The target is a mobilization protein from Parabacteroides sp. PFB2-10.

Target sequence: MLTIQQEHETTMGKLKQELKKIHDLFPQIKELLWIEKLLLAMRFSEALIKEILKMKPVGFKGSVYSPEYQRYFKTEHSVAEIKPHSKEPDKYQLTLDGVSDTNWRRQKNVEFQEPMGIKIKEEPEIGERKGFRM

Starting minibinder: DHELRRALRTAIDLQFEALRIMKRGIETPKMRNLYLTARAIAIEARDYFRSKDSLSPADIVFLFRKILEAYDVMGEFQDELNEEARNQ

Predicted structure:
């Protein structure tokens, strides 16, 4: 016969297993928990994260931290939205201003570096363009 | 739906068990605060679940996160309980 403390510990274990089952049955949970971690890494407020996780467009302003560039990028008005991935139906992506969060941070880093003469080169391949000029 | 209902029920059962533990005299101020916090989270999740005719993916994630949050708080309760029981 279990003590009440042992009974409580058993019920904790039961809940852990039930949560694991839910996590495994709904692959969108895994994706959205990853996005929550991403938003925390970019230092979004808990209140803003809660709104973004409702999967509706959310307007915001302020500073967004980039772990890979180790700096904050300011925005006066941006829109965050979690969207289903276009090619993988069980995956989601975080978008900022309509682009992936990774591309958003990359674009902001380019903008930061352009006044210093640093150019990130991704020119179109020099070659045949489709179609004819008539 | 059935899996979330079951987890929510278990999260609520944890609160009743925590209250019974404290009524038996194993209680610190930290334990009571943790219990009240987890109870509020579990009640919010229950009320949200009951308000829905069907669950969207966002609803499922919201409920999962709230139940997980309550579980984490009750984990701290369990840690404090174990420490208090060791000291008695």
């Amino acid at each position: 016969m279990l003590t009440i403390q042992q009974e409580h510990e058993t019920t904790m274990g039961k809940l852990k297993q039930e949560l694991k089952k839910i996590h495994d049955l709904f692959p969108q949970i895994k994706e959205l928990l990853w996005i929550e971690k991403l938003l925390l890494a970019m230092r979004f407020s808990e209140a803003l994260i809660k709104e973004i996780l409702k999967m509706k467009p959310v307007g915001f302003k302020g500073s967004v931290y980039s772990p890979e560039y180790q700096r904050y990028f300011k925005t006066e008005h941006s829109v965050a939205e979690i969207k289903p991935h276009s090619k993988e139906p069980d995956k989601y992506q975080l978008t900022l201003d309509g682009v992936s969060d990774t591309n958003w941070r990359r674009q902001k880093n380019v903008e930061f570096q352009e006044p210093m003469g640093i150019k990130i080169k991704e020119e179109p391949e020099i070659g045949e363009r489709k179609g004819f000029r008539m | 739906d059935h899996e979330l209902r079951r987890a929510l029920r278990t999260a609520i059962d944890l609160q009743f068990e925590a209250l019974r533990i404290m009524k038996r005299g194993i209680e610190t101020p930290k334990m009571r605060n943790l219990y009240l916090t987890a109870r509020a989270i579990a009640i919010e999740a229950r009320d949200y679940f009951r308000s829905k005719d069907s669950l969207s993916p966002a609803d499922i994630v919201f409920l999962f996160r709230k139940i997980l949050e309550a579980y984490d708080v009750m984990g701290e309760f369990q840690d404090e309980l174990n420490e208090e029981a060791r000291n008695q």

All structures and binding changes here are computed, not measured.

## Variant 1

Should L14→F bind the target worse than the running best, here the starting design? Yes, it is predicted worse and is dropped. In the binder's first helix, L14 touches target H8, T11 and M12. Phenylalanine loses M12, suggesting that its rigid ring fits less well.

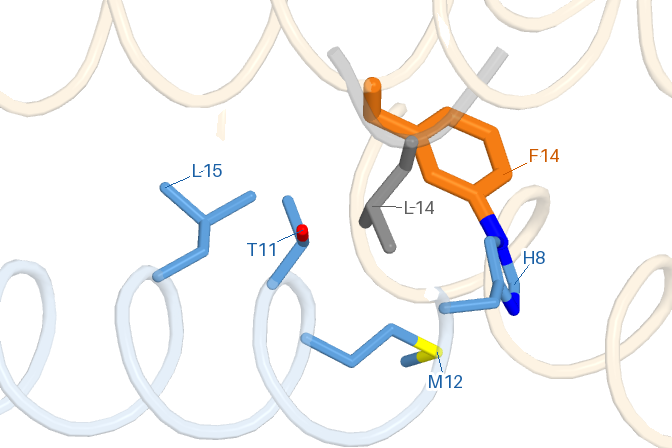
L14→F near target H8, T11, M12 and L15, with the old side chain gray, the new orange and target residues blue. Each close-up shows one of several predicted models, with close polar atoms joined by dashes; the text counts only contacts that most of the models share.

## Variant 2

Would L14→Q + V61→L + F77→Q be a gain or a loss? Neither is predicted, so the running best stands. Binder Q14 moves to target K14 and L15, while Q77 still meets target H8. In the third helix, the longer L61 trades target I29 for L33 and L53. Opposing effects could be cancelling.

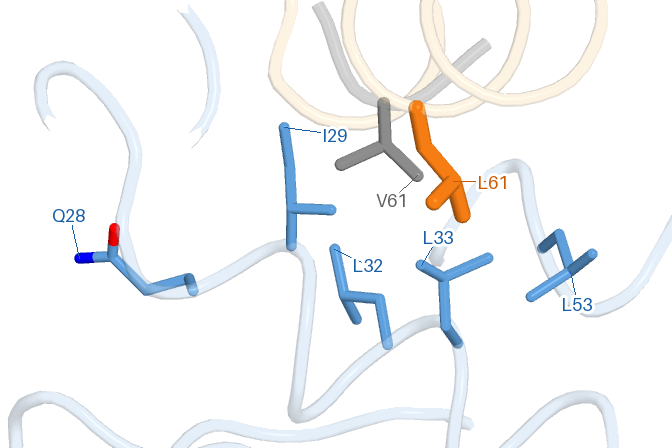
V61→L near target I29, L32, L33 and L53.

## Variant 3

Is I26→L + A58→K an upgrade or a downgrade? It is a predicted sideways move and is not kept. Binder loop position 26 hardly reaches the target either way. K58 gives up alanine's packing on target K54 and M55 and nears the like-charged K56, with little apparent net cost.

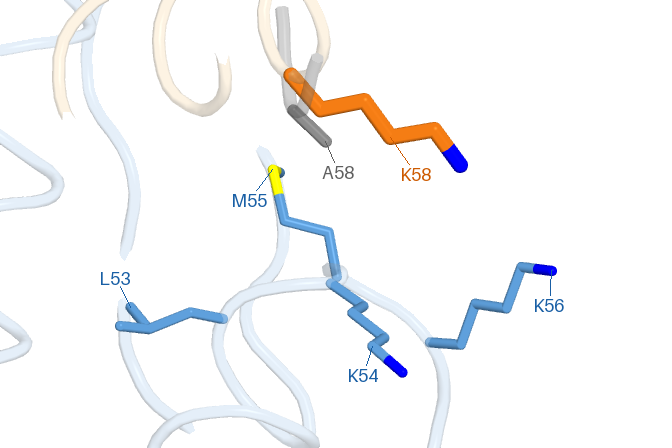
A58→K near target K54, M55 and K56.

## Variant 4

Is L4→I + R6→K + F64→M predicted to be the better binder? No, it is predicted worse and is discarded. Binder F64 spans target L19, I22, H23, I29 and L33, whereas methionine reaches only I22 and F26. Binder K6 also loses arginine's packing on target E18. The missing ring is a plausible cause, though no swap is isolated.

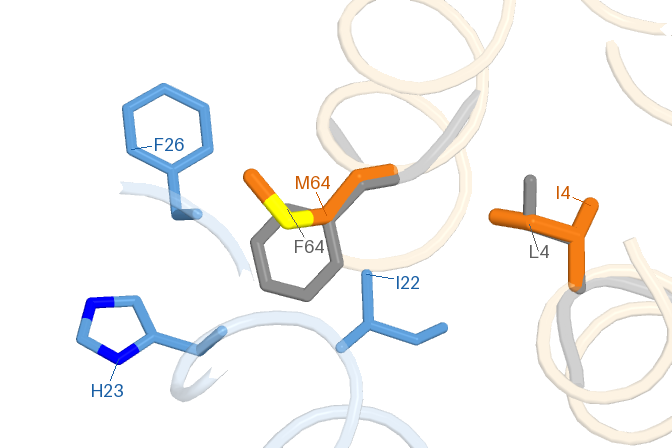
F64→M and L4→I near target I22, H23 and F26, with the old binder overlaid on the new pose.

## Variant 5

Should T10→I + L14→I bind worse than the running best? No, it should bind better, and it becomes the running best. Binder I10 packs on target E18 in place of threonine's hydrogen bond, and I14 moves from target H8, T11 and M12 to K14 and L15. The pose shifts, bringing binder L4, L8 and A11 against target F26, I22 and E18 respectively. The pair may seat the first helix better.

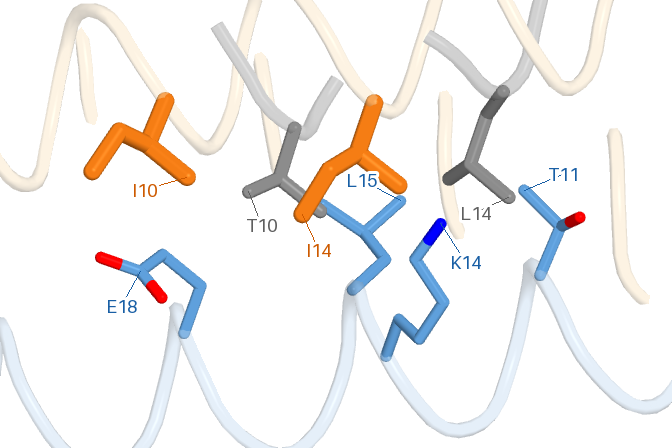
L14→I and T10→I near target K14, L15 and E18, with the old binder overlaid on the new pose.

## Variant 6

Would A11→G + M22→R + A85→E be a gain or a loss? A large predicted loss, so it is dropped. Binder A11 and M22 previously touched target E18 and H8, but the variant cannot be placed reliably. Glycine may loosen the helix, or arginine may fit poorly beside H8, though no contacts are available to tell.

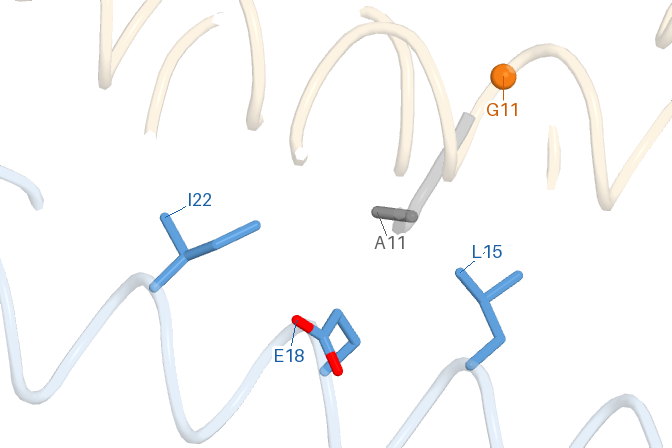
A11→G near target L15, E18 and I22, with the variant overlaid on the earlier pose.

## Variant 7

Is I14→A an upgrade or a downgrade? A predicted downgrade, and I14 stays. Alanine loses the packing on target K14 and L15, making a backbone hydrogen bond to target H8 instead. The pose shifts and the contacts recently gained by binder L4, L8 and A11 vanish, suggesting that isoleucine helps hold that arrangement.

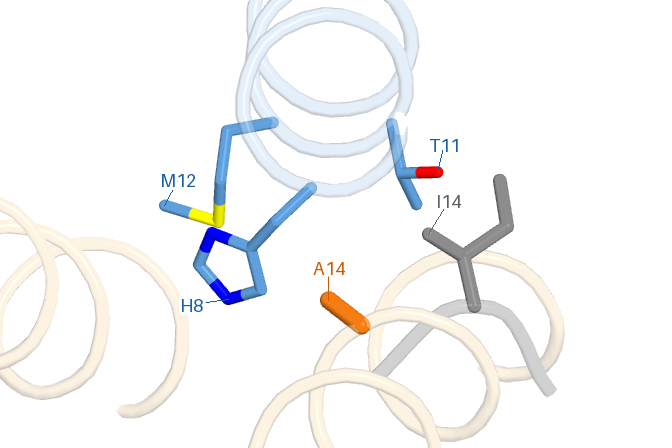
I14→A near target H8, T11 and M12, with the old binder overlaid on the new pose.

## Variant 8

Is E17→D + I67→F expected to be the better binder? No, it is expected to be worse and is set aside. The shorter binder D17 hydrogen-bonds to target T11 but loses glutamate's salt bridge to K14. Binder F67 meets target L19, as isoleucine did. Either swap could drive the accompanying pose shift.

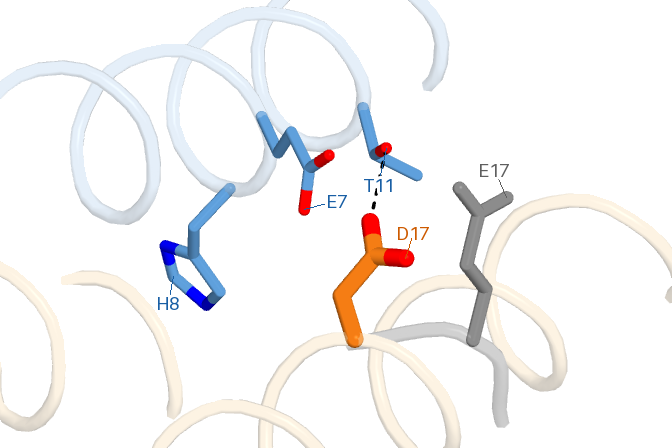
E17→D near target E7, H8 and T11, with the old binder overlaid on the new pose.

## Variant 9

Should R86→K bind worse than the running best? No, it should bind about the same, and R86 stays. Near the binder's C-terminus, neither positive side chain makes lasting contact with the target.

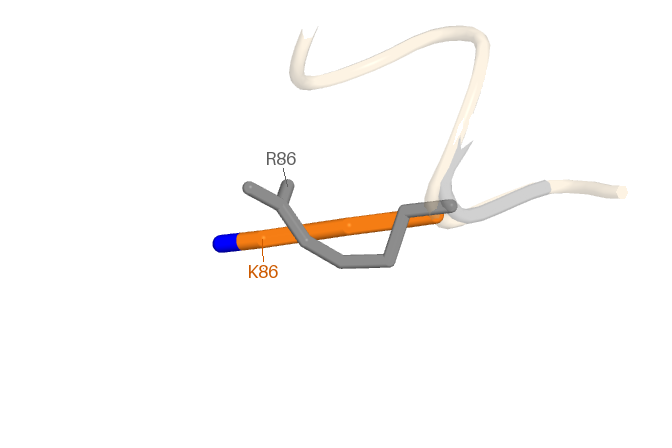
R86→K, with no target residue close enough to draw.

## Variant 10

Would R32→F + N82→D be a gain or a loss? Neither is predicted, and the running best holds. Binder position 32, in the second helix, stays off the interface, and D82 accepts a hydrogen bond from target Q5, preserving asparagine's link.

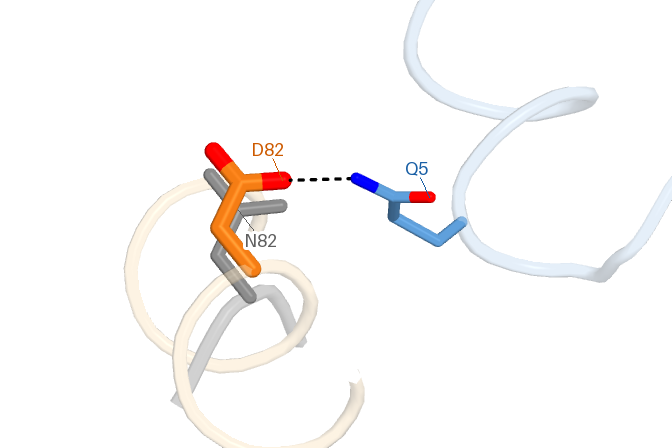
N82→D beside target Q5.

## Variant 11

Is L4→I + I14→L + F64→M an upgrade or a downgrade? A large predicted downgrade, so it is discarded. Binder I4 loses target L25 and F26, M64 loses target L19 and I29, and L14 returns to target H8, T11 and M12. Thinner hydrophobic packing probably contributes, but the blame cannot be divided.

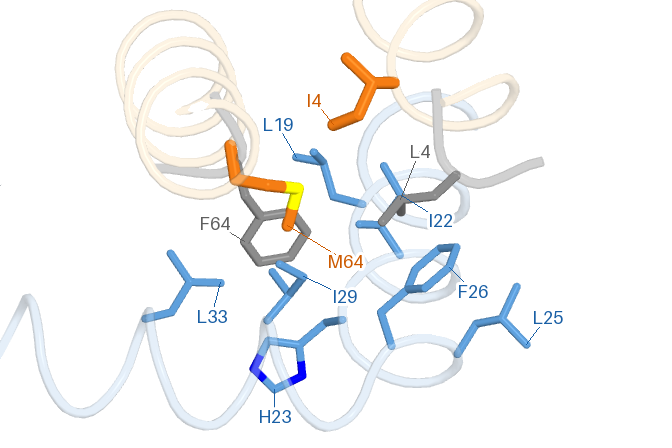
F64→M and L4→I near target L19, I22, L25, F26 and I29.

## Variant 12

Is I21→L + R65→Q + L81→I predicted to be the better binder? No, it is predicted far worse and is dropped. Neutral binder Q65 cannot keep arginine's salt bridge to target E36. Binder L21 loses target E7 and I81 loses target I4, so shape and charge may both matter.

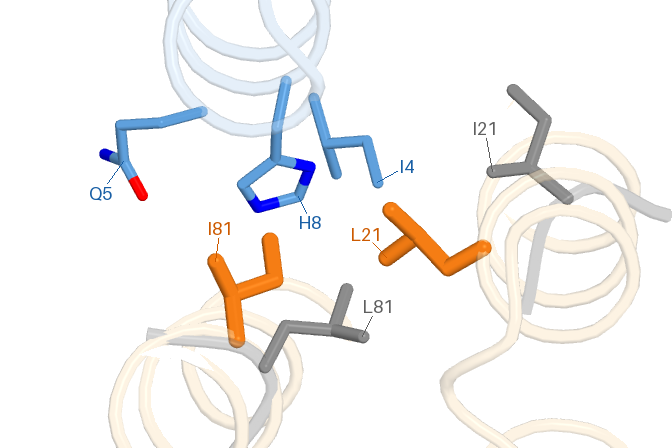
L81→I and I21→L near target I4, Q5 and H8, with the old binder overlaid on the new pose.

## Variant 13

Should P57→N bind worse than the running best? No, it should bind better, and it is carried forward. Early in the binder's third helix, both residues only graze target F26, L32, L53 and M55. The contacts do not explain the gain.

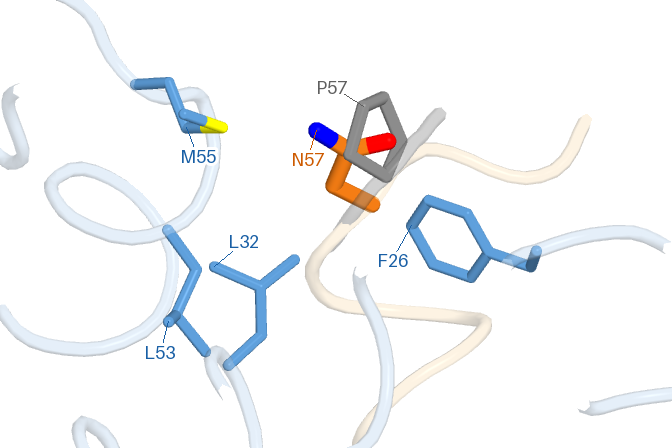
P57→N near target F26, L32, L53 and M55.

## Variant 14

Would R65→L be a gain or a loss? A predicted loss, so R65 stays. Leucine packs on target L33, E36 and L53 but forfeits the salt bridge to E36. This lone swap suggests that the charge pairing is worth more than added hydrophobic contact.

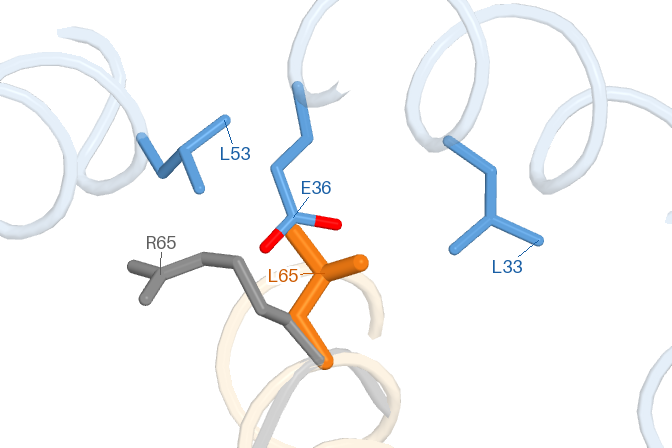
R65→L near target L33, E36 and L53, with the old binder overlaid on the new pose.

## Variant 15

Is G25→M + R65→N an upgrade or a downgrade? A large predicted downgrade, and it is set aside. Binder M25 adds packing on target I4 and H8, while N65 replaces the salt bridge to target E36 with a hydrogen bond. The result fits a need for positive charge at 65, though methionine may share the blame.

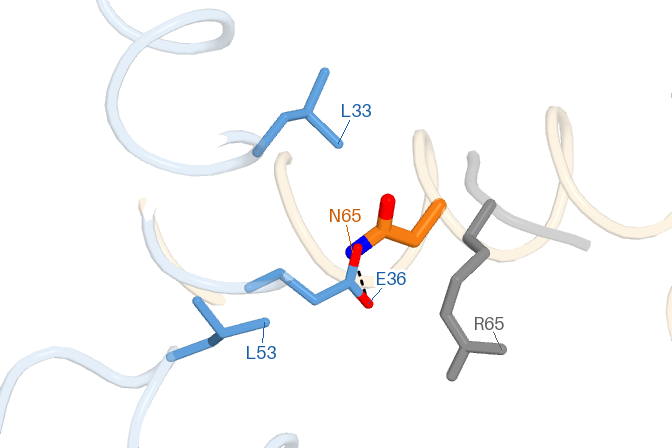
R65→N near target L33, E36 and L53.

## Variant 16

Is Q15→L + V61→L + Y71→A predicted to be the better binder? Yes, it is predicted better and becomes the running best. Binder L61 leaves target E36 and adds I29 and L53 to L32 and L33, an entirely hydrophobic set. Binder L15 keeps glutamine's contact with target L15, while A71 gives up tyrosine's packing on target M12, L15, K16 and L19. Leucine 61 may help, but it also appeared in the neutral variant 2 and is not isolated here.

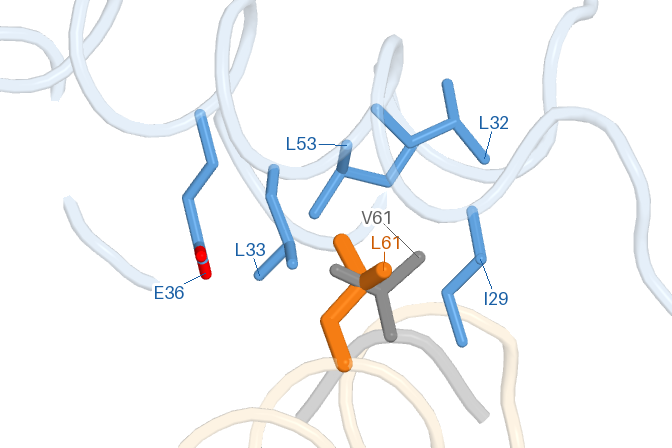
V61→L near target I29, L32, L33, E36 and L53.

## Variant 17

Should I10→T + N57→D + L61→V bind worse than the running best? Yes, it is predicted worse and is dropped. Binder N57 now packs on target L53 and hydrogen-bonds to its backbone, and aspartate loses both contacts. Binder V61 loses target I29 and L53, while T10 still touches target E18. A looser hold around target L53 may be responsible.

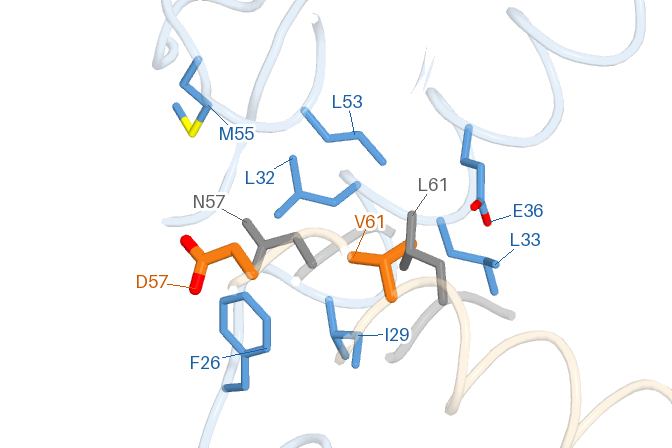
L61→V and N57→D near target F26, I29, L32, L33 and L53.

## Variant 18

Would L61→Q be a gain or a loss? A large predicted loss, so L61 stays. Glutamine hydrogen-bonds to target E36 but loses I29 and L53. A polar amide appears poorly suited to this hydrophobic patch.

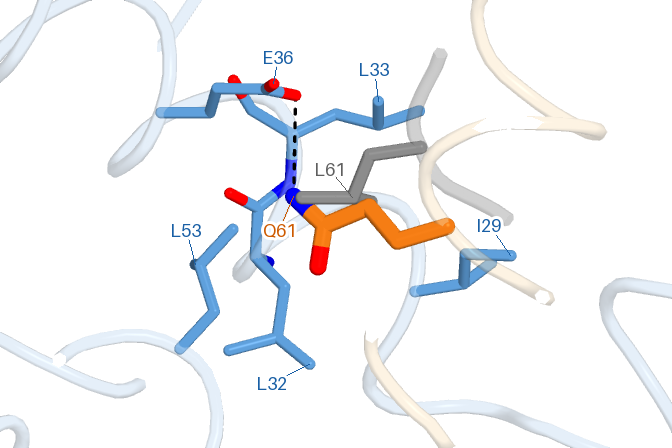
L61→Q near target I29, L32, L33, E36 and L53.

## What the target wants

The best design overall is variant 16, carrying T10→I + L14→I + Q15→L + P57→N + V61→L + Y71→A. It is predicted to bind far better than the start.

Final sequence: DHELRRALRIAIDILFEALRIMKRGIETPKMRNLYLTARAIAIEARDYFRSKDSLSNADILFLFRKILEAADVMGEFQDELNEEARNQ

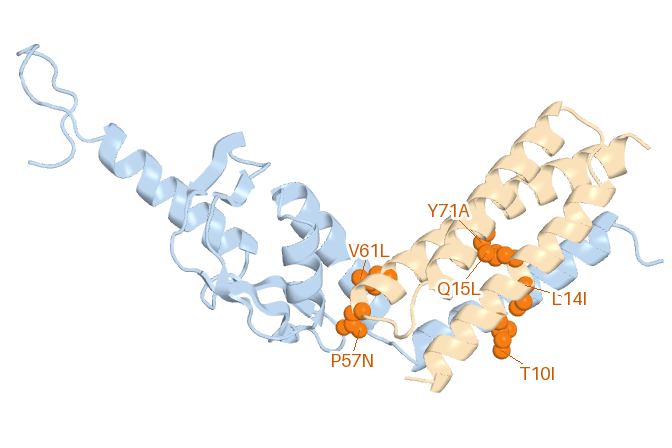
The final complex, with the target pale blue, the binder pale orange and changed side chains as orange spheres.

The predictions favor hydrophobic coverage of the target's L19, I22, F26, I29, L32, L33 and L53, chiefly by binder L61, F64 and L4, though the last two were only changed in combination. They favor isoleucine at binder 14, against target K14 and L15, alongside I10. Among polar residues, they favor binder R65 paired with target E36, N57 over proline and, less certainly, E17 paired with target K14.

They disfavor phenylalanine or alanine at binder 14, glutamine at 61, neutral residues at 65, and the combination of I4 with M64. Binder positions 26, 32 and 86 lie largely off the interface and appear tolerant, and the tyrosine at 71 seems dispensable.